User: Which surface of the target does this minibinder cover? The target is a DUF3168 domain-containing protein from Bacillota.

Target sequence: MEVALRNLIENNIPELENEIYPTNAPEGHTKPYLVYTRITTKKIKTLEGFTNKEYLSFMFSIMANKYKDMKSLTKKVEDLLISLPQKQLDGFYIEDMDINNVHEVYEHELKVNRGIIDFTIYFEEVE

Starting binder sequence: MEEIFERTWEQFKQVYPNASDEALDFMRRQGRRLFNFLVEYGPDAVNFDNYGLETEQQRRQFAYLFETMSMSLKEYRHRHQ

Here is the predicted structure of the unmutated complex.
Amino acid sequence: MEVALRNLIENNIPELENEIYPTNAPEGHTKPYLVYTRITTKKIKTLEGFTNKEYLSFMFSIMANKYKDMKSLTKKVEDLLISLPQKQLDGFYIEDMDINNVHEVYEHELKVNRGIIDFTIYFEEVE
Amino acid sequence: MEEIFERTWEQFKQVYPNASDEALDFMRRQGRRLFNFLVEYGPDAVNFDNYGLETEQQRRQFAYLFETMSMSLKEYRHRHQ
Repeated sequence: MEVALRNLIENNIPELENEIYPTNAPEGHTKPYLVYTRITTKKIKTLEGFTNKEYLSFMFSIMANKYKDMKSLTKKVEDLLISLPQKQLDGFYIEDMDINNVHEVYEHELKVNRGIIDFTIYFEEVE
Repeated sequence: MEEIFERTWEQFKQVYPNASDEALDFMRRQGRRLFNFLVEYGPDAVNFDNYGLETEQQRRQFAYLFETMSMSLKEYRHRHQ
């Protein structure tokens, strides 16, 4: 799922191509970038047992030096995520997704604007 | 480096303004343990299961602290080389 989401963002948002990192980015980074952290994974169980249906919760953090750029990129990422329900993405069928929270904060130590998207994606693998 | 912890903690309270006093006390304690671990060992060895995170909300809040502290410490060390 991480690779599929990375590919989606990189193919649709040129500013973030090759700028997506797990947990943290290279030091002294000056370009806009996205950092992701997996929060939760769960396989869905029915009365008939476990299925191939899962959900994942992620934190996506979009960093940019200018506030306007951070807001624009955060919106573009959010819109891509919202567009996913009932579509196939690589080897996955996306049943639904929830935006749990969106925050904006200025990171004083990093001297960047940070947009945070906390979301859950519900999906199943397709053969 | 203590300034990074305190600044991150103040930002945490702004990002999660509705957290109860009990949640704040718990998360500040786990955040301190996380900070000390990150200073000594770095982020690659961090295991969320070692911090007593029982709810999805606790995991979200811890993930914020983990991401923020990891990036801040990495940038701090870069500037002080």

Model: It covers a face of beta strands and the adjoining loops. The binder's third helix lies across target strand residues including Thr37, Ile39, Met59, Arg114 and Asp118, while its first helix meets the target from His103 to Glu109. All structures and binding effects here are computed, and none is measured. Each candidate is compared with the baseline, the best design up to that point.

User: Binder Tyr64 rests on target Met59, Arg114 and Ile116. Would p.Tyr64Gln leave the design binding any differently?

Model: No, predicted binding is essentially the same, and the baseline stays. Gln64 gives up that packing and hydrogen-bonds to target His103, while binder Ala63 gains contact with target Met59. The new interactions may offset the loss of the ring.

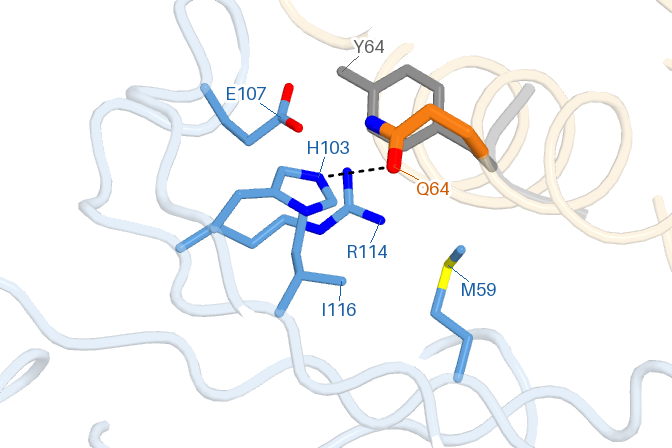
The p.Tyr64Gln site, with the old side chain gray, the new one orange, and target residues including Met59, His103 and Arg114 blue. Throughout, dashed lines are the polar contacts of just the one model drawn; the text goes by what most predictions agree on, which may be fewer bonds.

User: Binder Val15 sits against target His103. Would p.Val15Ile tighten or loosen the grip?

Model: Tighten it, the predictions say, and this candidate becomes the baseline. Ile15 touches the same histidine, and its extra carbon may fill the space more snugly. Elsewhere, binder Glu67 gains contact with target Met59, and binder Glu56 loses a hydrogen bond to target Ser57.

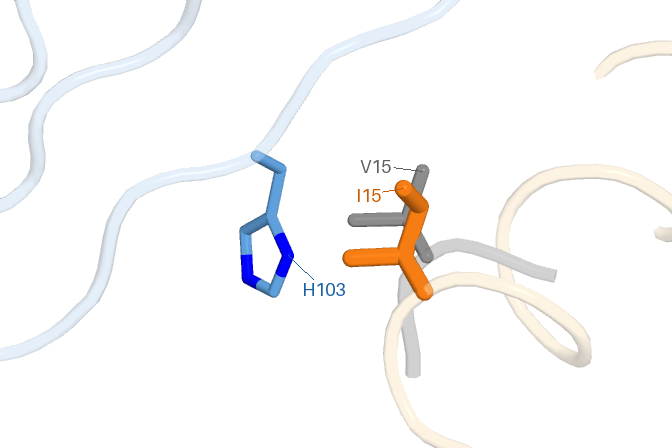
The p.Val15Ile mutation beside target His103.

User: Binder Gln11 now touches target Val105, and Tyr64 still covers target Met59, Arg114 and Ile116. Briefly: p.Gln11Glu with p.Tyr64Phe, and binding?

Model: The pair improves predicted binding, and both mutations carry forward. Phe64 keeps all the tyrosine's packing partners. Glu11 stays on target Val105 but brings its negative charge near target Glu107. Shedding a hydroxyl may suit the largely nonpolar patch under the ring, though neither mutation can be credited alone.

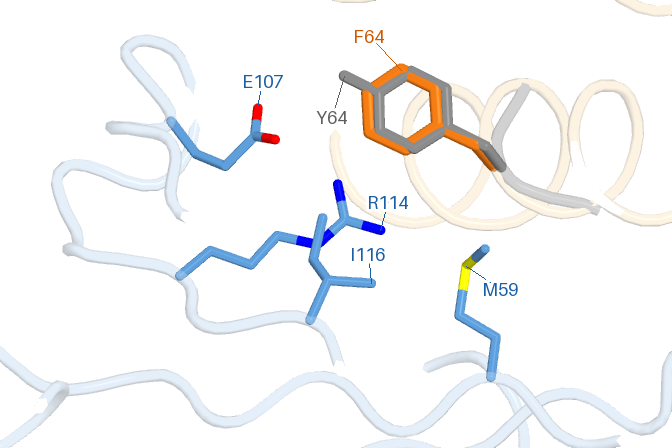
The p.Tyr64Phe mutation with target Met59, Glu107, Arg114 and Ile116.

User: Binder Glu67 touches target Val35 and Met59, hydrogen-bonds to Thr37 and Ser61, and forms a salt bridge with Arg114. Would p.Glu67Leu make binding any different?

Model: No, it is modelled as about the same, so the baseline keeps Glu67. Leucine loses the polar bonds and lies against target Thr23, Thr37 and Met59. Burying a charge costs favorable interactions with water, so nonpolar packing may be an even trade.

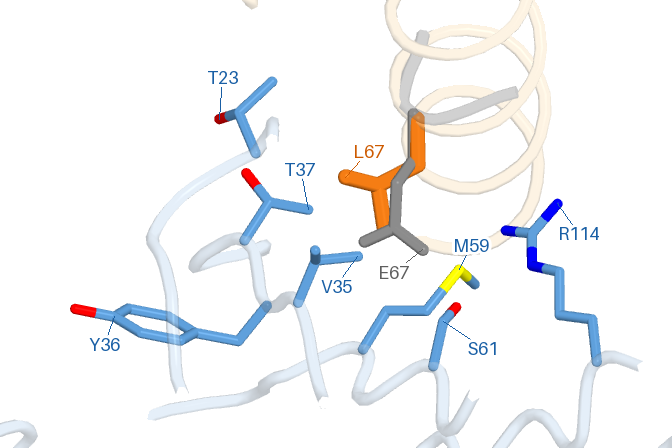
The p.Glu67Leu mutation among target Thr23, Thr37, Met59, Ser61 and Arg114.

User: Binder Ile15 leans on target His103, while binder Gln81 has no stable target contact. Would p.Ile15His with p.Gln81Tyr tighten or loosen the grip?

Model: Loosen it greatly, by prediction, and neither is kept. His15 both touches and hydrogen-bonds to target His103, and Tyr81 finds no lasting partner. Position 15 may prefer an aliphatic side chain, but the contacts do not explain so large a drop, and the two effects are not separated.

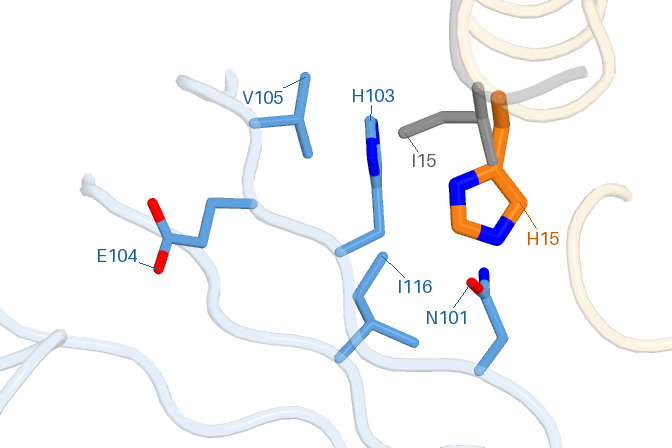
The p.Ile15His mutation near target His103, Glu104 and Val105.

User: Binder Glu11 touches target Val105, close to the like charge of Glu107. Briefly: p.Glu11Phe and binding?

Model: It severely impairs computed binding, so Glu11 stays. Phe11 settles against target His108, and binder Ile15 picks up the contact with target Val105. A bulky, nonpolar ring may fit this polar edge poorly enough to outweigh any relief of charge repulsion.

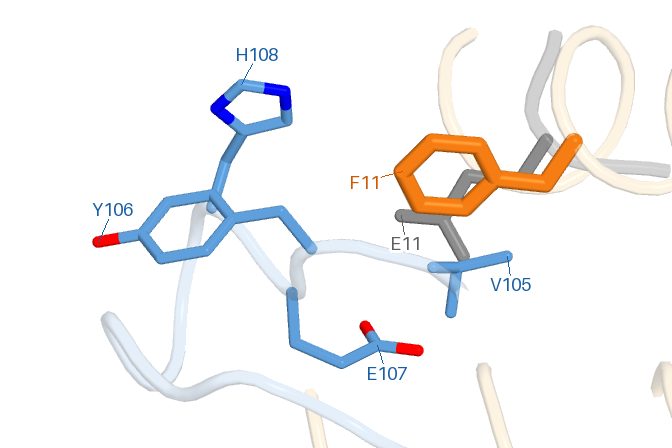
The p.Glu11Phe mutation alongside target Val105, Tyr106, Glu107 and His108.

User: Binder Arg7 touches target His108 and pairs with Glu109. Binder Arg60 lies on target Ile39 and Asn100 and pairs with Asp118. Would p.Arg7Tyr with p.Arg60Thr change how the design binds?

Model: Yes, it is expected to bind far more weakly, and the baseline stands. The candidate has no reliably predicted placement, so its contacts cannot be described. Removing salt bridges from both helices at once is a plausible cause.

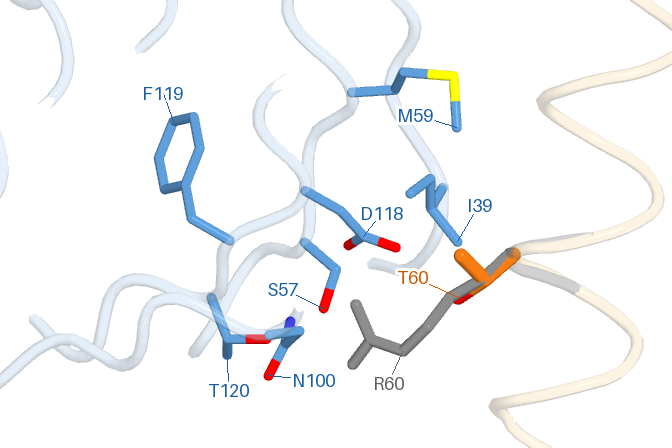
The p.Arg60Thr mutation, overlaid on the earlier design's pose, near target Ile39, Asn100 and Asp118.

User: Binder Arg59 hydrogen-bonds to target Thr40 and the Ile39 backbone, and binder Glu67 bonds with target Thr37, Ser61 and Arg114. Would p.Arg59Phe with p.Glu67Arg tighten or loosen the grip?

Model: Loosen it sharply in the predictions, so both are dropped. No trustworthy bound arrangement emerges. Phenylalanine cannot supply the arginine's hydrogen bonds, and Arg67 would bring positive charge toward target Arg114. Either or both could be responsible.

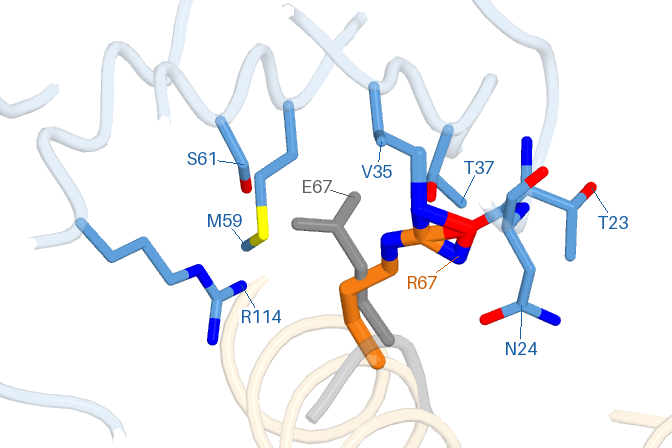
The p.Glu67Arg mutation with target Thr37, Met59, Ser61 and Arg114.

User: Binder Arg7 meets target His108 and Glu109, and binder Glu75 rests on target Glu109 and Leu110. Briefly: p.Arg7Lys with p.Glu75Ile, and binding?

Model: They impair modelled binding and are not kept. Lys7 preserves the salt bridge to target Glu109 but loses His108, while Ile75 touches only target Leu110. Binder Ile4 also leaves target Glu109. Thinner packing around this loop may explain the pair's cost.

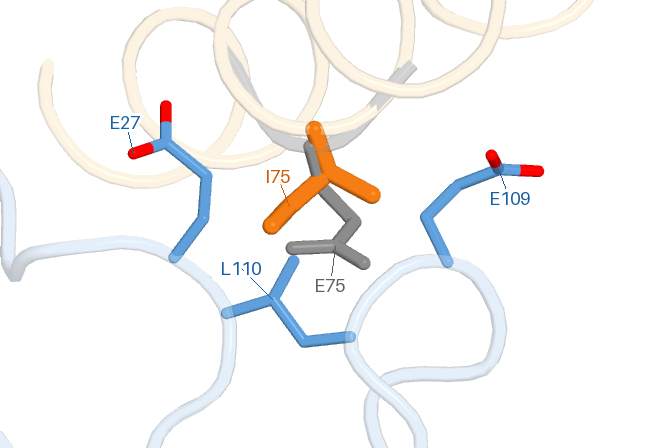
The p.Glu75Ile mutation near target Glu27, Glu109 and Leu110.

User: Phe48, in a binder loop, only grazes target Thr37 and Ile39. Would p.Phe48Leu leave the design binding any differently?

Model: Yes, more weakly by prediction, so Phe48 remains. Leu48 makes no consistent target contact, and binder Arg59 loses its hydrogen bond to the target's Ile39 backbone. The ring may help position the neighboring interface despite its light direct contact.

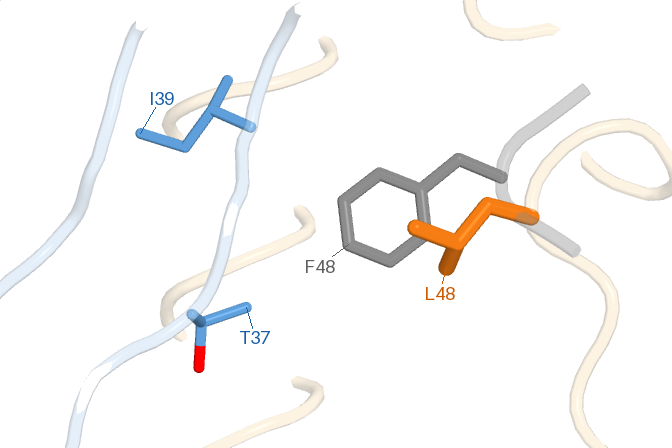
The p.Phe48Leu mutation with target Thr37 and Ile39.

User: Back at binder Ile15, against target His103, would p.Ile15Thr tighten or loosen the grip?

Model: Loosen it, as computed, and the baseline keeps isoleucine. Thr15 still touches target His103, while binder Met71 loses target Val35. Taken with the valine and histidine candidates, this suggests that a fairly large aliphatic side chain suits the spot better than a smaller or more polar one.

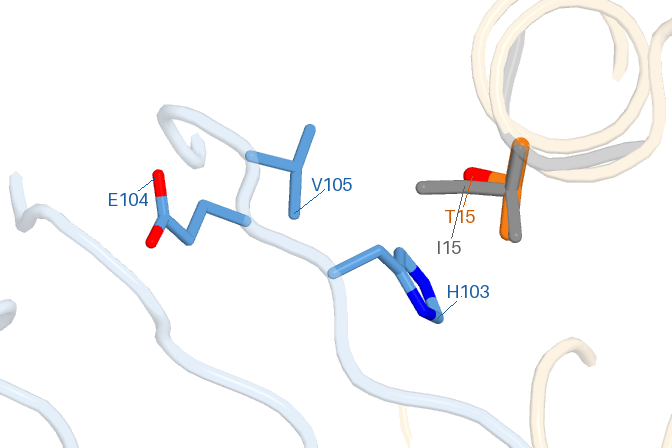
The p.Ile15Thr mutation beside target His103, Glu104 and Val105.

User: Binder Ala63 nestles against target Ile39. Briefly: p.Ala63Gly and binding?

Model: No clear effect is predicted, and the baseline is unchanged. Gly63 just brushes target Ile39 and Met59, and binder Arg60 loses its own contact with that isoleucine. The alanine's methyl group apparently contributes little.

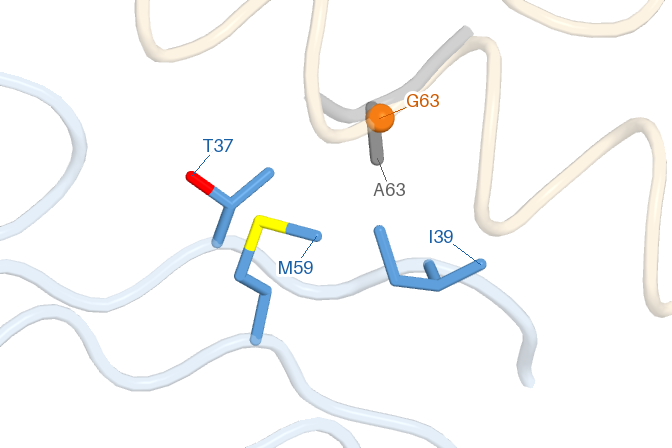
The p.Ala63Gly mutation facing target Thr37, Ile39 and Met59.

User: Binder Arg60 meets target Ile39, Asn100 and Asp118, and binder Phe66 covers target Thr23 and Thr37. Would p.Arg60Asn with p.Phe66Asn alter binding?

Model: Yes, it is expected to weaken, and neither carries forward. Asn60 touches target Ile39 and replaces the salt bridge to Asp118 with a hydrogen bond. Asn66 scarcely reaches target Thr23. Lost charge pairing and lost aromatic packing could both contribute.

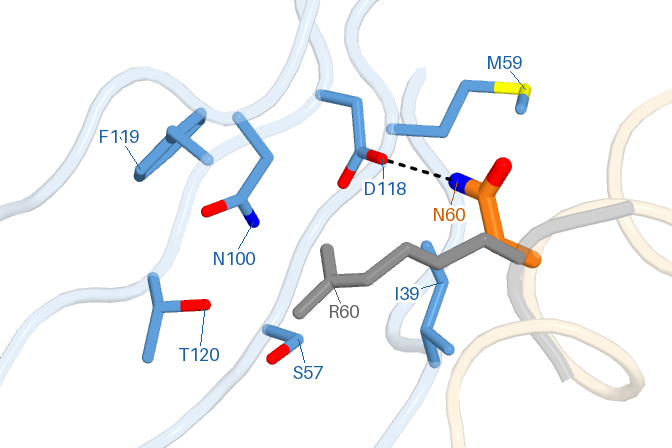
The p.Arg60Asn mutation near target Ile39, Ser57, Asn100 and Asp118.

User: Binder Arg7 contacts target His108 and Glu109, and binder Phe64 lies on target Met59, Arg114 and Ile116. Would p.Arg7Lys with p.Phe64Ala tighten or loosen the grip?

Model: Loosen it by a large predicted margin, so the baseline holds. Lys7 retains only the salt bridge to target Glu109, and Ala64 reaches only target Met59. Removing the ring probably leaves a gap, although the lysine may share the blame.

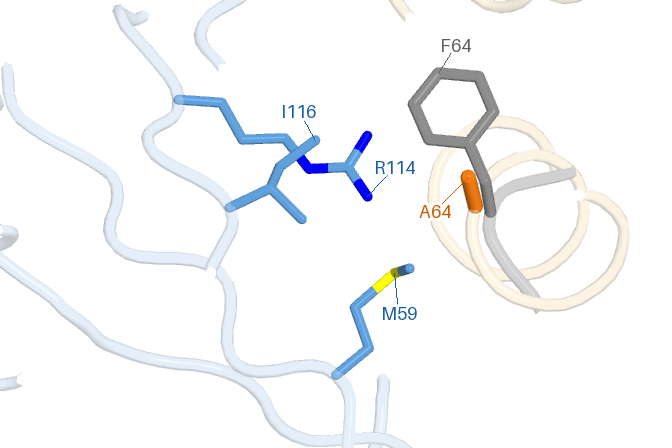
The p.Phe64Ala mutation over target Met59, Arg114 and Ile116.

User: Binder Arg60 pairs with target Asp118, and binder Thr68 hydrogen-bonds to target Arg114. Briefly: p.Arg60Asn with p.Thr68Glu, and binding?

Model: They greatly impair predicted binding and are set aside. The binder's position is too uncertain to assign contacts. Beyond the loss of the arginine's salt bridge, a longer, charged residue next to binder Glu67 might crowd the space around target Arg114.

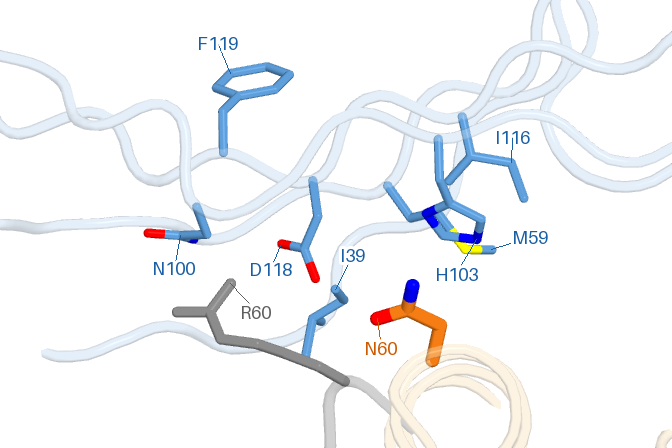
The p.Arg60Asn mutation with target Ile39, Asn100, Ile116 and Asp118.

User: Binder Glu67 lies on target Val35 and Met59, with hydrogen bonds to Thr37 and Ser61 and a salt bridge to Arg114. Would p.Glu67Gln leave the design binding any differently?

Model: Yes, more strongly in the predictions, making this the baseline. Gln67 keeps the packing and both hydrogen bonds, exchanges the salt bridge for a hydrogen bond to target Arg114, and adds one to the target's Met59 backbone. An amide can donate as well as accept hydrogen bonds, and it probably costs less to bury than a carboxylate.

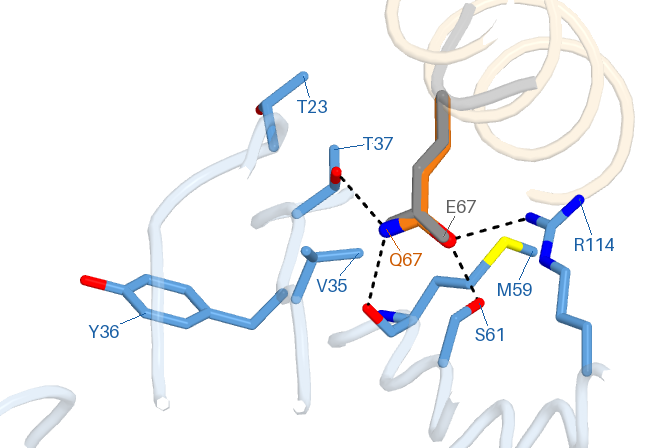
The p.Glu67Gln mutation among target Val35, Thr37, Met59, Ser61 and Arg114.

User: Binder Phe64 still rests on target Met59, Arg114 and Ile116. Would p.Phe64Asp tighten or loosen the grip?

Model: Loosen it drastically, as modelled, so Phe64 stays. Asp64 touches target Met59, hydrogen-bonds to His103 and forms a salt bridge with Arg114, but loses Ile116. Since neutral glutamine is tolerated here in the starting design, the likely trouble is a short, charged group on a largely nonpolar patch.

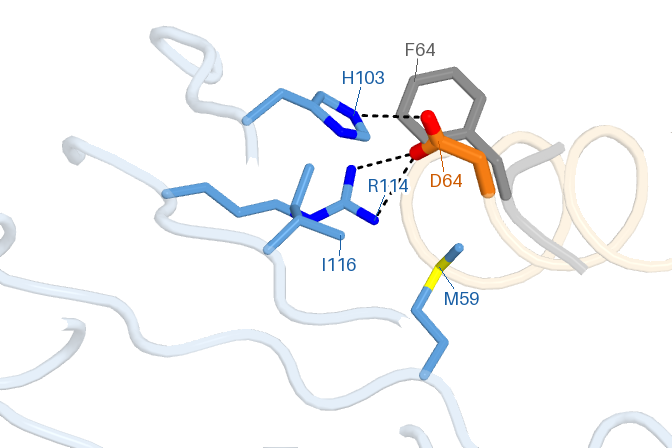
The p.Phe64Asp mutation with target Met59, His103, Arg114 and Ile116.

User: Binder Lys74 touches target Asn24 and hydrogen-bonds to the Ala25 backbone. Briefly: p.Lys74Asn and binding?

Model: There is essentially no computed effect, and the baseline keeps lysine. Asn74 still touches target Asn24 but lacks the backbone bond, and binder His78 loses a hydrogen bond to target Glu27. Water may readily replace such bonds at the rim of the interface.

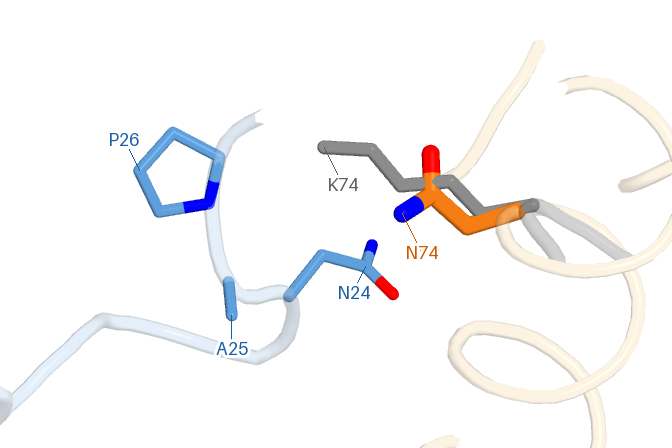
The p.Lys74Asn mutation beside target Asn24, Ala25 and Pro26.

User: Binder Gln67 touches target Val35 and Met59 and hydrogen-bonds to Thr37, Ser61, Arg114 and the Met59 backbone. Would p.Gln67Ile make binding any different?

Model: Yes, predicted binding is weaker, and Gln67 remains. Ile67 lies against target Thr37 and Met59 without any of those hydrogen bonds, and binder Met71 loses target Val35. Nonpolar packing can apparently match glutamate here, as leucine shows, yet fall short of a well-bonded neutral amide.

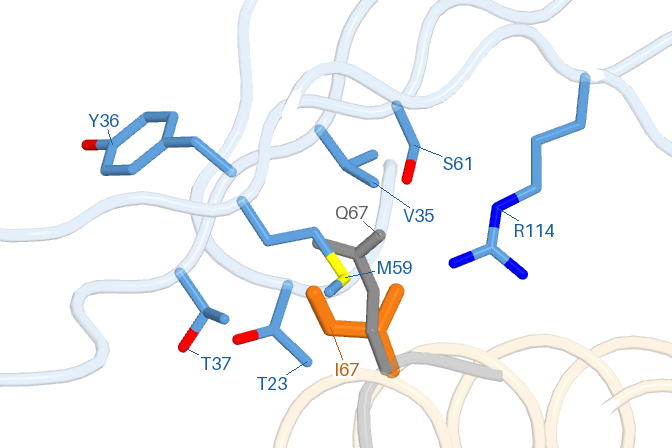
The p.Gln67Ile mutation among target Val35, Thr37, Met59, Ser61 and Arg114.

User: Which design ranks best overall?

Model: The candidate carrying p.Gln11Glu, p.Val15Ile, p.Tyr64Phe and p.Glu67Gln. Its predicted binding is far better than the starting design's, and its interface is modelled with confidence.

Final binder sequence: MEEIFERTWEEFKQIYPNASDEALDFMRRQGRRLFNFLVEYGPDAVNFDNYGLETEQQRRQFAFLFQTMSMSLKEYRHRHQ

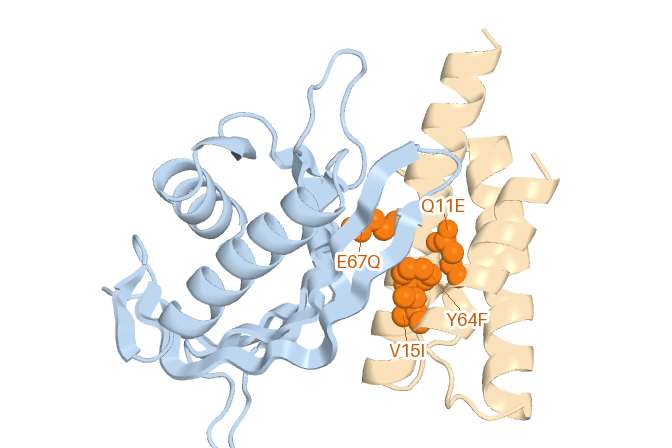
The whole final complex, with the target pale blue, the binder pale orange, and the side chains that differ from the start as orange spheres.

User: What does this target want from a binder?

Model: The predictions favor uncharged side chains at the center of the binder's third helix: Phe64 over target Met59, Arg114 and Ile116, and Gln67 hydrogen-bonding to target Thr37, Ser61, Arg114 and the Met59 backbone. On the first helix, they favor aliphatic Ile15 against target His103, and glutamate over phenylalanine at position 11. The gain from binder Glu11 and Phe64 is seen only as a pair.

Around that center, they favor keeping the ring of binder Phe48. They also support retaining binder Arg7 and Glu75 at the target's Glu109 loop, binder Arg60 opposite target Asp118, and binder Arg59, Phe66 and Thr68, though that evidence comes entirely from paired mutations. Binder positions 63 and 74 tolerate the smaller residues tried.

The predictions argue against polar residues at binder position 15, aspartate and probably alanine at 64, and trading the amide at 67 for a charged or purely nonpolar group. Target Arg114 may look like an invitation to add an acid, but at both 64 and 67 a well-fitting neutral residue is predicted to bind better than one that forms the salt bridge.